Engineer: A phenylalanine stands out among the mostly small or polar side chains of this site, on a cell surface protein from Methanosarcina. The binder is a nanobody, and both chains are numbered sequentially rather than by an antibody scheme.

Target: MGDSDTRNRKYPFGDNGTEIEASGTVTKPENGFVNVDGAEYFWLTGSYTGNSSSVTINVLGYADENDNGDVIRTMTLGTGATSGKMIVEGGLPFVKIEGFNGDTVNPATLKVVLNIVR

Starting nanobody: QVQLQESGGGLVQAGGSLRLSCTVSGRTRSTRDMGWFRQAAGKGREFVAAMYLPTGITYHTDSVKGRFTISKDSAKNTMYLQMNSLKPEDTAVYYCAHRSRDGTLRKEESVSNWGQGTQVTVSS

This is the structural model for those sequences.
């Protein structure tokens, strides 16, 4: 999570992003969840730097702390557009965000901002 | 827990083909990647190929690129490795592997669980 976190604005990959190795996956937060319970929806803004050809962002939704989580939304960024936004509608109280670097050689630094609308 | 069961190994002549299968059972929802490693006699276990399951994106080690194809049959919970244009240096025990934590299947330390292995022998 980022130092700039507020109740309704979260930086699960940190204020300056997190590096994802080639063909690698990073899921955040490492411990716990982003709590979106009671939210109508949240905006997810993703962007990456580096020479990766693609970064996939998955929103993993959890019904409770014992749930394994399911992918509820997916967005793939690439050389044509290294940033993007999506709306994730409410319903599940807990989320994690997963980044997958689809490039086999080059790392990517992924930044994610969640703006929670209650 | 995820369980992995390989099959399809055997003896084949150089230039030939084999198709390995890995049947997956157990709690598979946490699995992020699945793939294959191999271990030749007297050597360490090396990455061969993998698939990032949510999107189907695949990645391979350079020496098998263009010759080996990884695929899945979601209805049968089965991952395949199609091995074409086989060479004697492809001789090894082939292991199915999965990852459920951060990392990449390019690295052995990222593997969460292994199959038991199946022998592939390519004769000259």
């Amino acid at each position: 999570m980022g130092d700039s976190d507020t109740r309704n604005r979260k930086y699960p990959f940190g204020d300056n992003g997190t590096e994802i190795e080639a063909s690698g996956t990073v899921t955040k937060p490492e411990n716990g969840f982003v709590n979106v319970d009671g939210a109508e929806y949240f905006w997810l803004t993703g962007s990456y730097t580096g020479n990766s050809s693609s970064v996939t962002i998955n929103v993993l939704g959890y019904a409770d702390e014992n749930d394994n989580g399911d992918v509820i939304r997916t967005m793939t960024l690439g050389t044509g557009a290294t940033s993007g936004k999506m709306i994730v509608e409410g319903g599940l109280p807990f989320v994690k965000i997963e980044g997958f670097n689809g490039d086999t050689v080059n790392p990517a630094t992924l930044k994610v901002v969640l703006n929670i609308v209650r | 827990q995820v369980q992995l069961q390989e099959s399809g190994g055997g003896l084949v002549q150089a230039g030939g083909s084999l198709r390995l299968s890995c049947t997956v059972s157990g709690r598979t929802r946490s699995t992020r990647d699945m793939g294959w490693f191999r271990q030749a006699a007297g050597k360490g276990r090396e990455f061969v190929a993998a698939m990032y399951l949510p999107t189907g994106i695949t990645y391979h080690t350079d020496s098998v690129k263009g010759r080996f194809t990884i695929s899945k049959d979601s209805a049968k919970n089965t991952m395949y490795l199609q091995m074409n244009s086989l060479k004697p240096e492809d001789t090894a025990v082939y292991y199915c592997a999965h990852r459920s934590r951060d990392g990449t299947l390019r690295k052995e330390e990222s593997v969460s669980n292994w199959g038991q292995g199946t022998q592939v022998t390519v004769s000259s």

How do they meet?

Analyst: Every structure here, and every gain, loss or tie, is a computed estimate rather than a measurement. The nanobody's CDR2 covers that phenylalanine, Phe100, and neighboring strand residues. CDR3 follows the target from Glu21 to Thr27, while CDR1 reaches Glu98 and the loop around Asn68. Each round is compared with the template, the best design so far.

Engineer: What does p.Arg99Phe do in CDR3?

Analyst: It underperforms in silico by a wide margin. The binder's Arg99 hydrogen bonds to target Thr25, whereas the phenylalanine variant has no reliably predicted pose. A phenyl ring cannot donate that bond, which may explain the loss. Arginine stays.

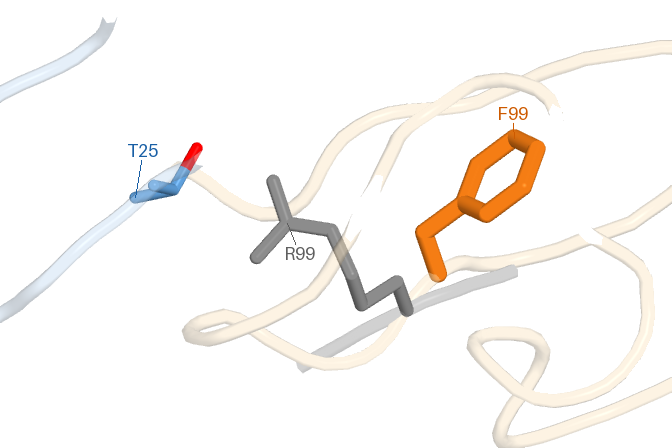
Replacement p.Arg99Phe beside target Thr25, with the old side chain in gray, the new one in orange and target residues in blue. The close-ups each come from a single predicted structure, whose polar contacts are dashed; some don't hold up in repeat predictions, and the text doesn't count them.

Engineer: And p.Arg32Ser, in CDR1?

Analyst: The calculation favors it, and it becomes the template. Arg32 lies against target Glu98 and forms a salt bridge with it, while serine makes no lasting contact. Elsewhere, binder Arg27 gains a hydrogen bond to the backbone of target Asn66, and binder Arg99 packs against Thr25. The binder also loses the salt bridge from its Arg29 to Asp70 and the packing of its Thr55 on Thr56. Perhaps removing a long side chain lets the loops settle better, enough to outweigh the lost charge pairs.

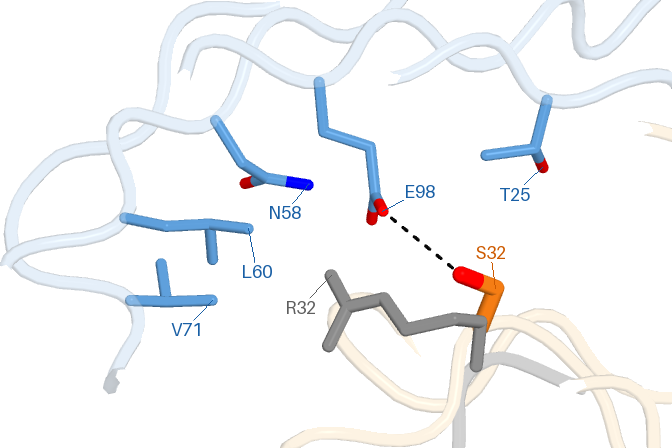
Replacement p.Arg32Ser with target Thr25, Asn58, Leu60, Val71 and Glu98.

Engineer: How does p.Arg27Tyr fare in the same loop?

Analyst: It outperforms the template in silico and is carried forward alongside Ser32. Arg27 hydrogen bonds to the target's Asn66 backbone and to Asn68, against which it also packs. Tyrosine holds no steady contact with the target, so the contacts do not explain the gain.

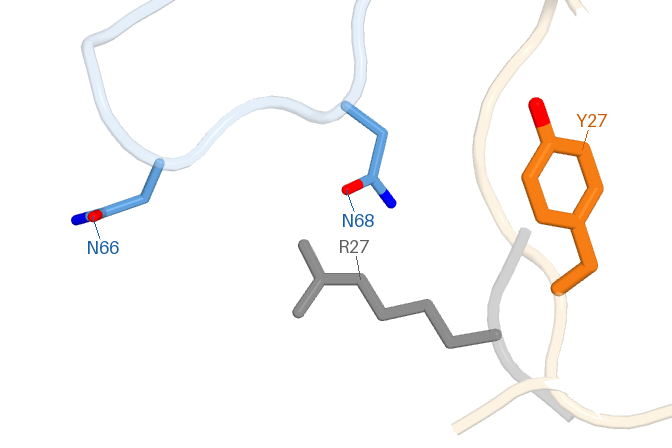
Replacement p.Arg27Tyr near target Asn66 and Asn68.

Engineer: What about p.Tyr59Trp in CDR2?

Analyst: That is disfavored by the calculation, so tyrosine remains. Both rings rest on target Ser23 and Phe100. With tryptophan, binder Thr55 regains Thr56, but binder Arg106 stops packing on Ser23 and hydrogen bonds to the backbone of the target's Thr104. The larger ring may disturb how the binder's side chains share the space around Ser23.

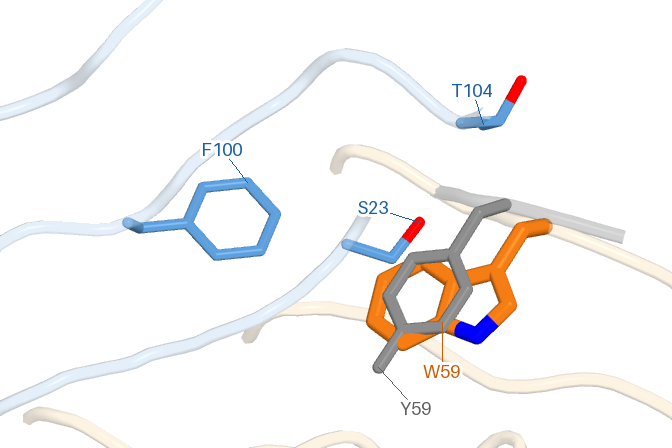
Replacement p.Tyr59Trp with target Ser23, Phe100 and Thr104.

Engineer: Where does p.Ser110Asp, in CDR3, leave the design?

Analyst: Far behind the template in silico, and it is dropped. Ser110 has no persistent target contact, yet the aspartate variant cannot be placed with confidence. No lost contact accounts for that. An added negative charge close to the binder's own Glu108 and Glu109 could unsettle the loop, but that is conjecture.

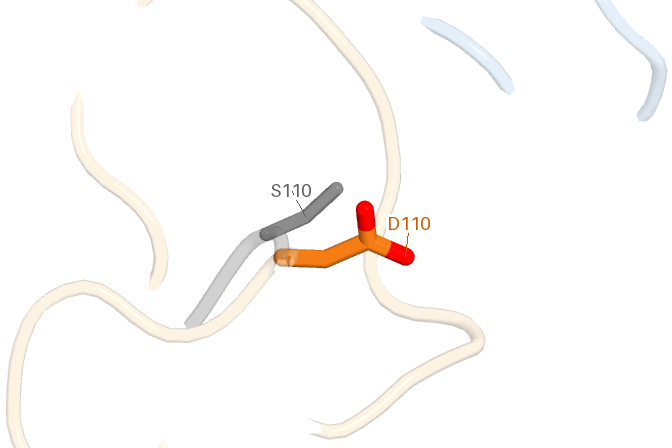
Replacement p.Ser110Asp laid onto the template's pose, with no target residue close enough to draw.

Engineer: What happens with p.Asp102Ser, also in CDR3?

Analyst: It underperforms in silico, and the template stands. Asp102 packs against target Val26 and hydrogen bonds to the backbone of Thr27. Serine preserves the bond but loses the packing, while binder Thr55 picks up Thr56. The shorter side chain seems to cover this strand less well.

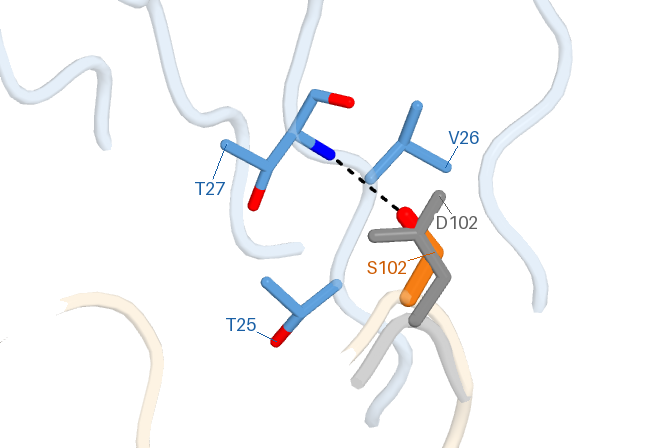
Replacement p.Asp102Ser along target Thr25, Val26 and Thr27.

Engineer: And p.Thr104Ser, two positions along the nanobody?

Analyst: The calculation disfavors it, so threonine is kept. Either residue packs on target Glu21 and hydrogen bonds to the Ser23 backbone, and the variant even adds packing between binder Lys107 and Glu21. The contacts leave the decline unexplained. Threonine's branched side chain favors an extended backbone, which might help hold CDR3 along the target strand.

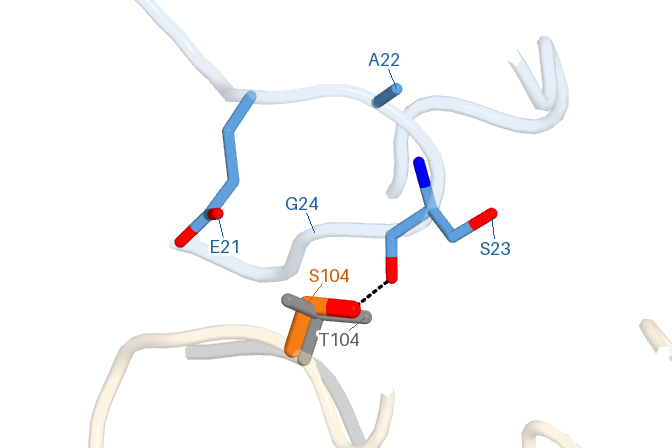
Replacement p.Thr104Ser with target Glu21, Ala22, Ser23 and Gly24.

Engineer: How does p.Pro54Leu in CDR2 compare?

Analyst: It underperforms the template in silico and is set aside. Pro54 only grazes target Asn58 and Glu98, and leucine merely brushes Thr56, Asn58 and Thr74. Binder Asp102 gains a hydrogen bond to Thr27, without rescuing the result. Proline restricts the backbone, so leucine may loosen the CDR2 turn while adding little useful packing.

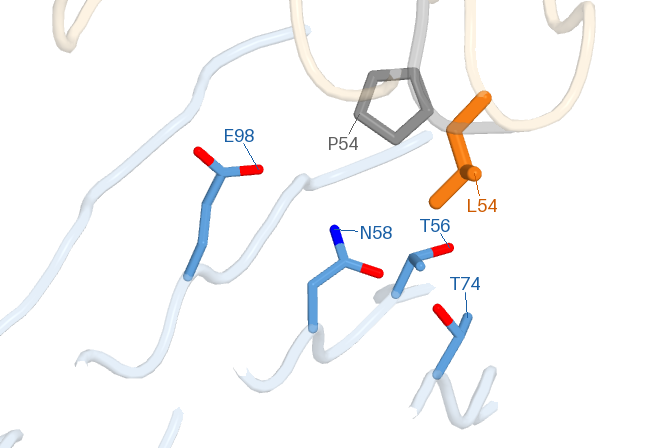
Replacement p.Pro54Leu near target Thr56, Asn58, Thr74 and Glu98.

Engineer: Returning to CDR3, what comes of p.Asp102Arg?

Analyst: It is strongly disfavored by the calculation, and aspartate stays. The template's contacts with target Val26 and the Thr27 backbone give way to an uncertain binding arrangement. Arginine is much longer, reverses the charge and cannot accept a hydrogen bond through its side chain. Taken with the serine result, this suggests that the position needs a compact acceptor with enough bulk to reach Val26.

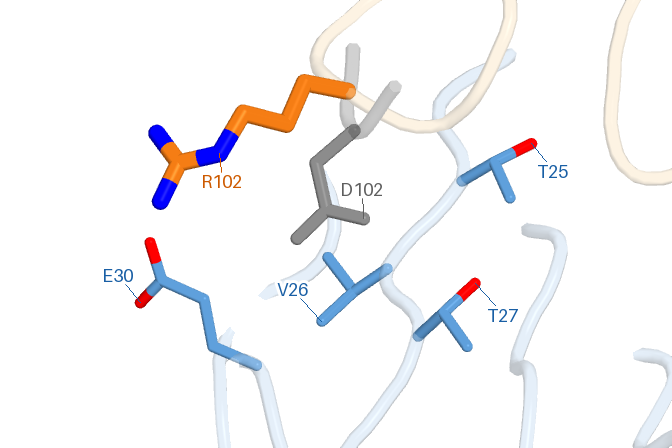
Replacement p.Asp102Arg laid onto the template's pose, with target Thr25, Val26, Thr27 and Glu30.

Engineer: What is the result for p.Thr104Ile in that loop?

Analyst: It underperforms badly in silico and is not adopted. The binder's threonine touches Glu21 and bonds to the Ser23 backbone, but isoleucine yields no trustworthy pose. Isoleucine keeps the branching, adds bulk and lacks the hydroxyl, whereas serine keeps the hydroxyl without the branching. Since both fall short, the position plausibly needs the two features together in a small side chain.

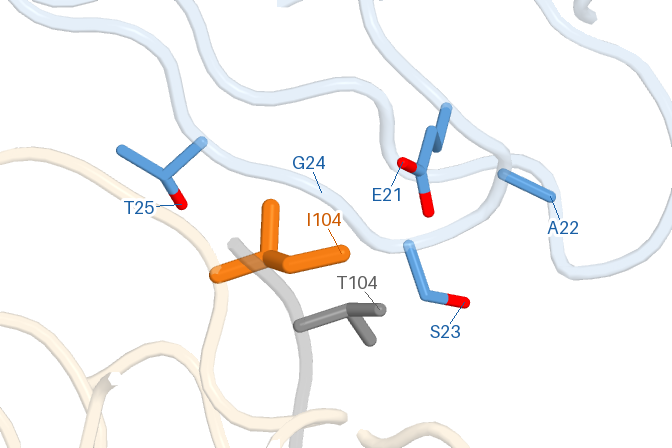
Replacement p.Thr104Ile beside the target stretch from Glu21 to Thr25.

Engineer: And p.Lys107Arg, farther along CDR3?

Analyst: It is about level with the template in silico, so lysine is retained. Both residues form a salt bridge with target Glu21, and the arginine variant also brings binder Thr55 against Thr56. Either long, positive side chain appears able to serve this glutamate.

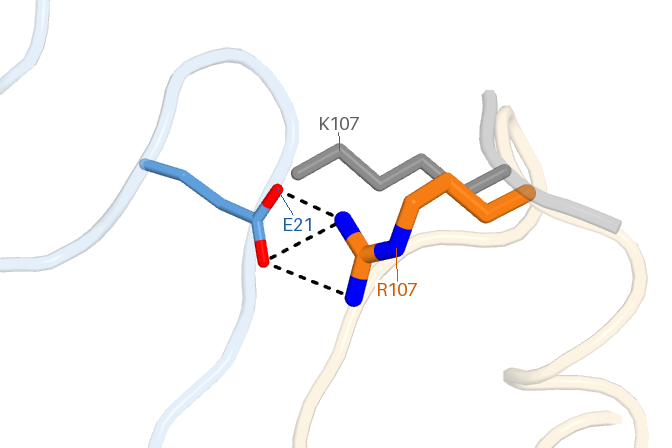
Replacement p.Lys107Arg with target Glu21.

Engineer: What does the calculation make of p.Tyr59His in CDR2?

Analyst: It disfavors it, leaving the template unchanged. Tyrosine packs against target Ser23 and Phe100, while histidine only skims the target's Ser23 and Thr104. Its smaller, more polar ring probably cannot span the same surface.

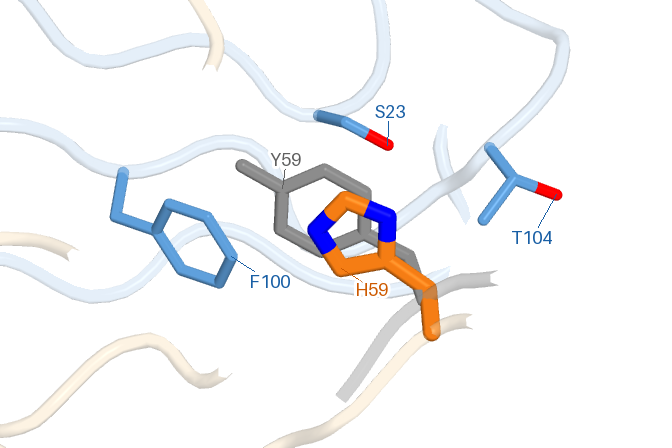
Replacement p.Tyr59His with target Ser23, Phe100 and Thr104.

Engineer: How about p.Arg106Tyr in CDR3?

Analyst: This variant underperforms heavily in silico, so arginine stays. Arg106 hydrogen bonds to target Ser23 and packs on both Ser23 and the target's Thr104. Tyrosine retains only the Ser23 packing, and binder Tyr59 loses its hold on Phe100. Binder Asp102 adds packing on Thr25 and a hydrogen bond to Thr27, but these do not compensate. A rigid ring may be unable to follow arginine's path without displacing its neighbor.

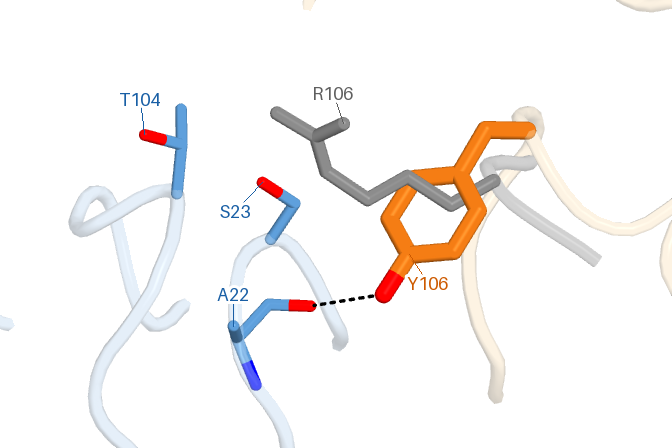
Replacement p.Arg106Tyr near target Ala22, Ser23 and Thr104.

Engineer: What about p.Tyr59Leu, back in CDR2?

Analyst: It is sharply disfavored by the calculation and is not kept. Leucine still packs on target Ser23, but loses tyrosine's contact with Phe100. The aromatic alternatives, tryptophan and histidine, both fare less badly, so a flat ring seems to matter, with tyrosine offering the best size and polarity of those tried.

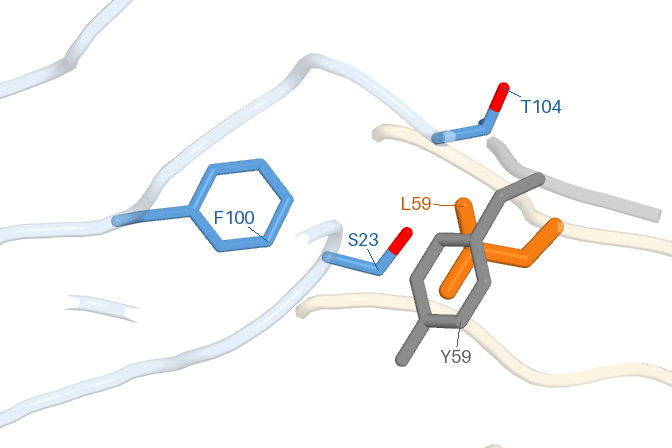
Replacement p.Tyr59Leu with target Ser23, Phe100 and Thr104.

Engineer: And p.Tyr52Arg in the same loop?

Analyst: It underperforms severely in silico, and tyrosine remains. Tyr52 hydrogen bonds to target Asn58 and Glu98 while packing against Glu98 and Phe100. With arginine, the prediction finds no dependable pose. Although arginine could in principle pair with Glu98, this spot seems to need a ring that packs while holding a hydroxyl toward its polar partners.

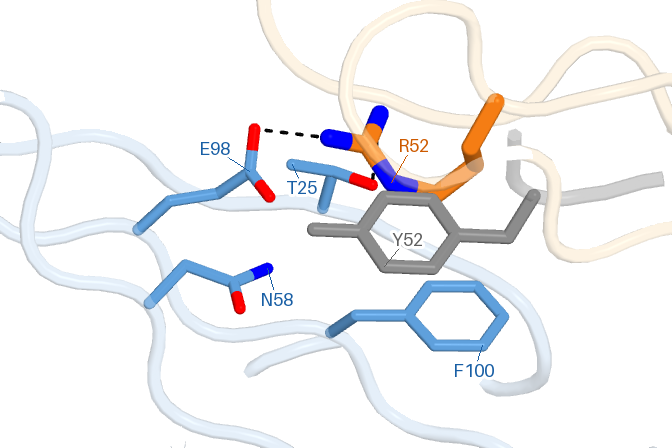
Replacement p.Tyr52Arg with target Thr25, Asn58, Glu98 and Phe100.

Engineer: Which design comes out best overall?

Analyst: The one carrying p.Arg32Ser and p.Arg27Tyr. It outperforms the starting nanobody in silico, with moderate confidence in its predicted interface, though whether it really binds is unknown.

Final nanobody: QVQLQESGGGLVQAGGSLRLSCTVSGYTRSTSDMGWFRQAAGKGREFVAAMYLPTGITYHTDSVKGRFTISKDSAKNTMYLQMNSLKPEDTAVYYCAHRSRDGTLRKEESVSNWGQGTQVTVSS

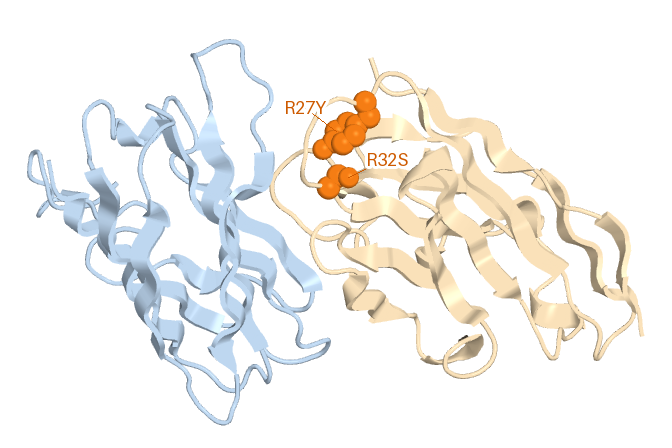
The whole final complex, with the target in pale blue, the binder in pale orange and the side chains that differ from the start as orange spheres.

Engineer: So what does this target want from a binder?

Analyst: The predictions favor tyrosines at binder positions 52 and 59, flanking target Phe100 together with binder Ile57. Tyr52 also supplies hydrogen bonds to Asn58 and Glu98.

In CDR3, they favor polar side chains fitted closely to the target strand: Arg99 at Thr25, Asp102 at Val26 and Thr27, the binder's Thr104 at Glu21 and Ser23, and Arg106 at Ser23. Binder Gly103, which is not varied, pairs backbone to backbone with Thr25, and either lysine or arginine at binder position 107 meets Glu21.

In CDR1, where Thr28 rests on target Asn68, they prefer Tyr27 and Ser32 to the arginines, despite the contacts surrendered. They disfavor replacing the CDR2 tyrosines or Pro54, putting rings in place of Arg99 or Arg106, shrinking or enlarging the binder's Asp102 or Thr104, and introducing aspartate at its position 110.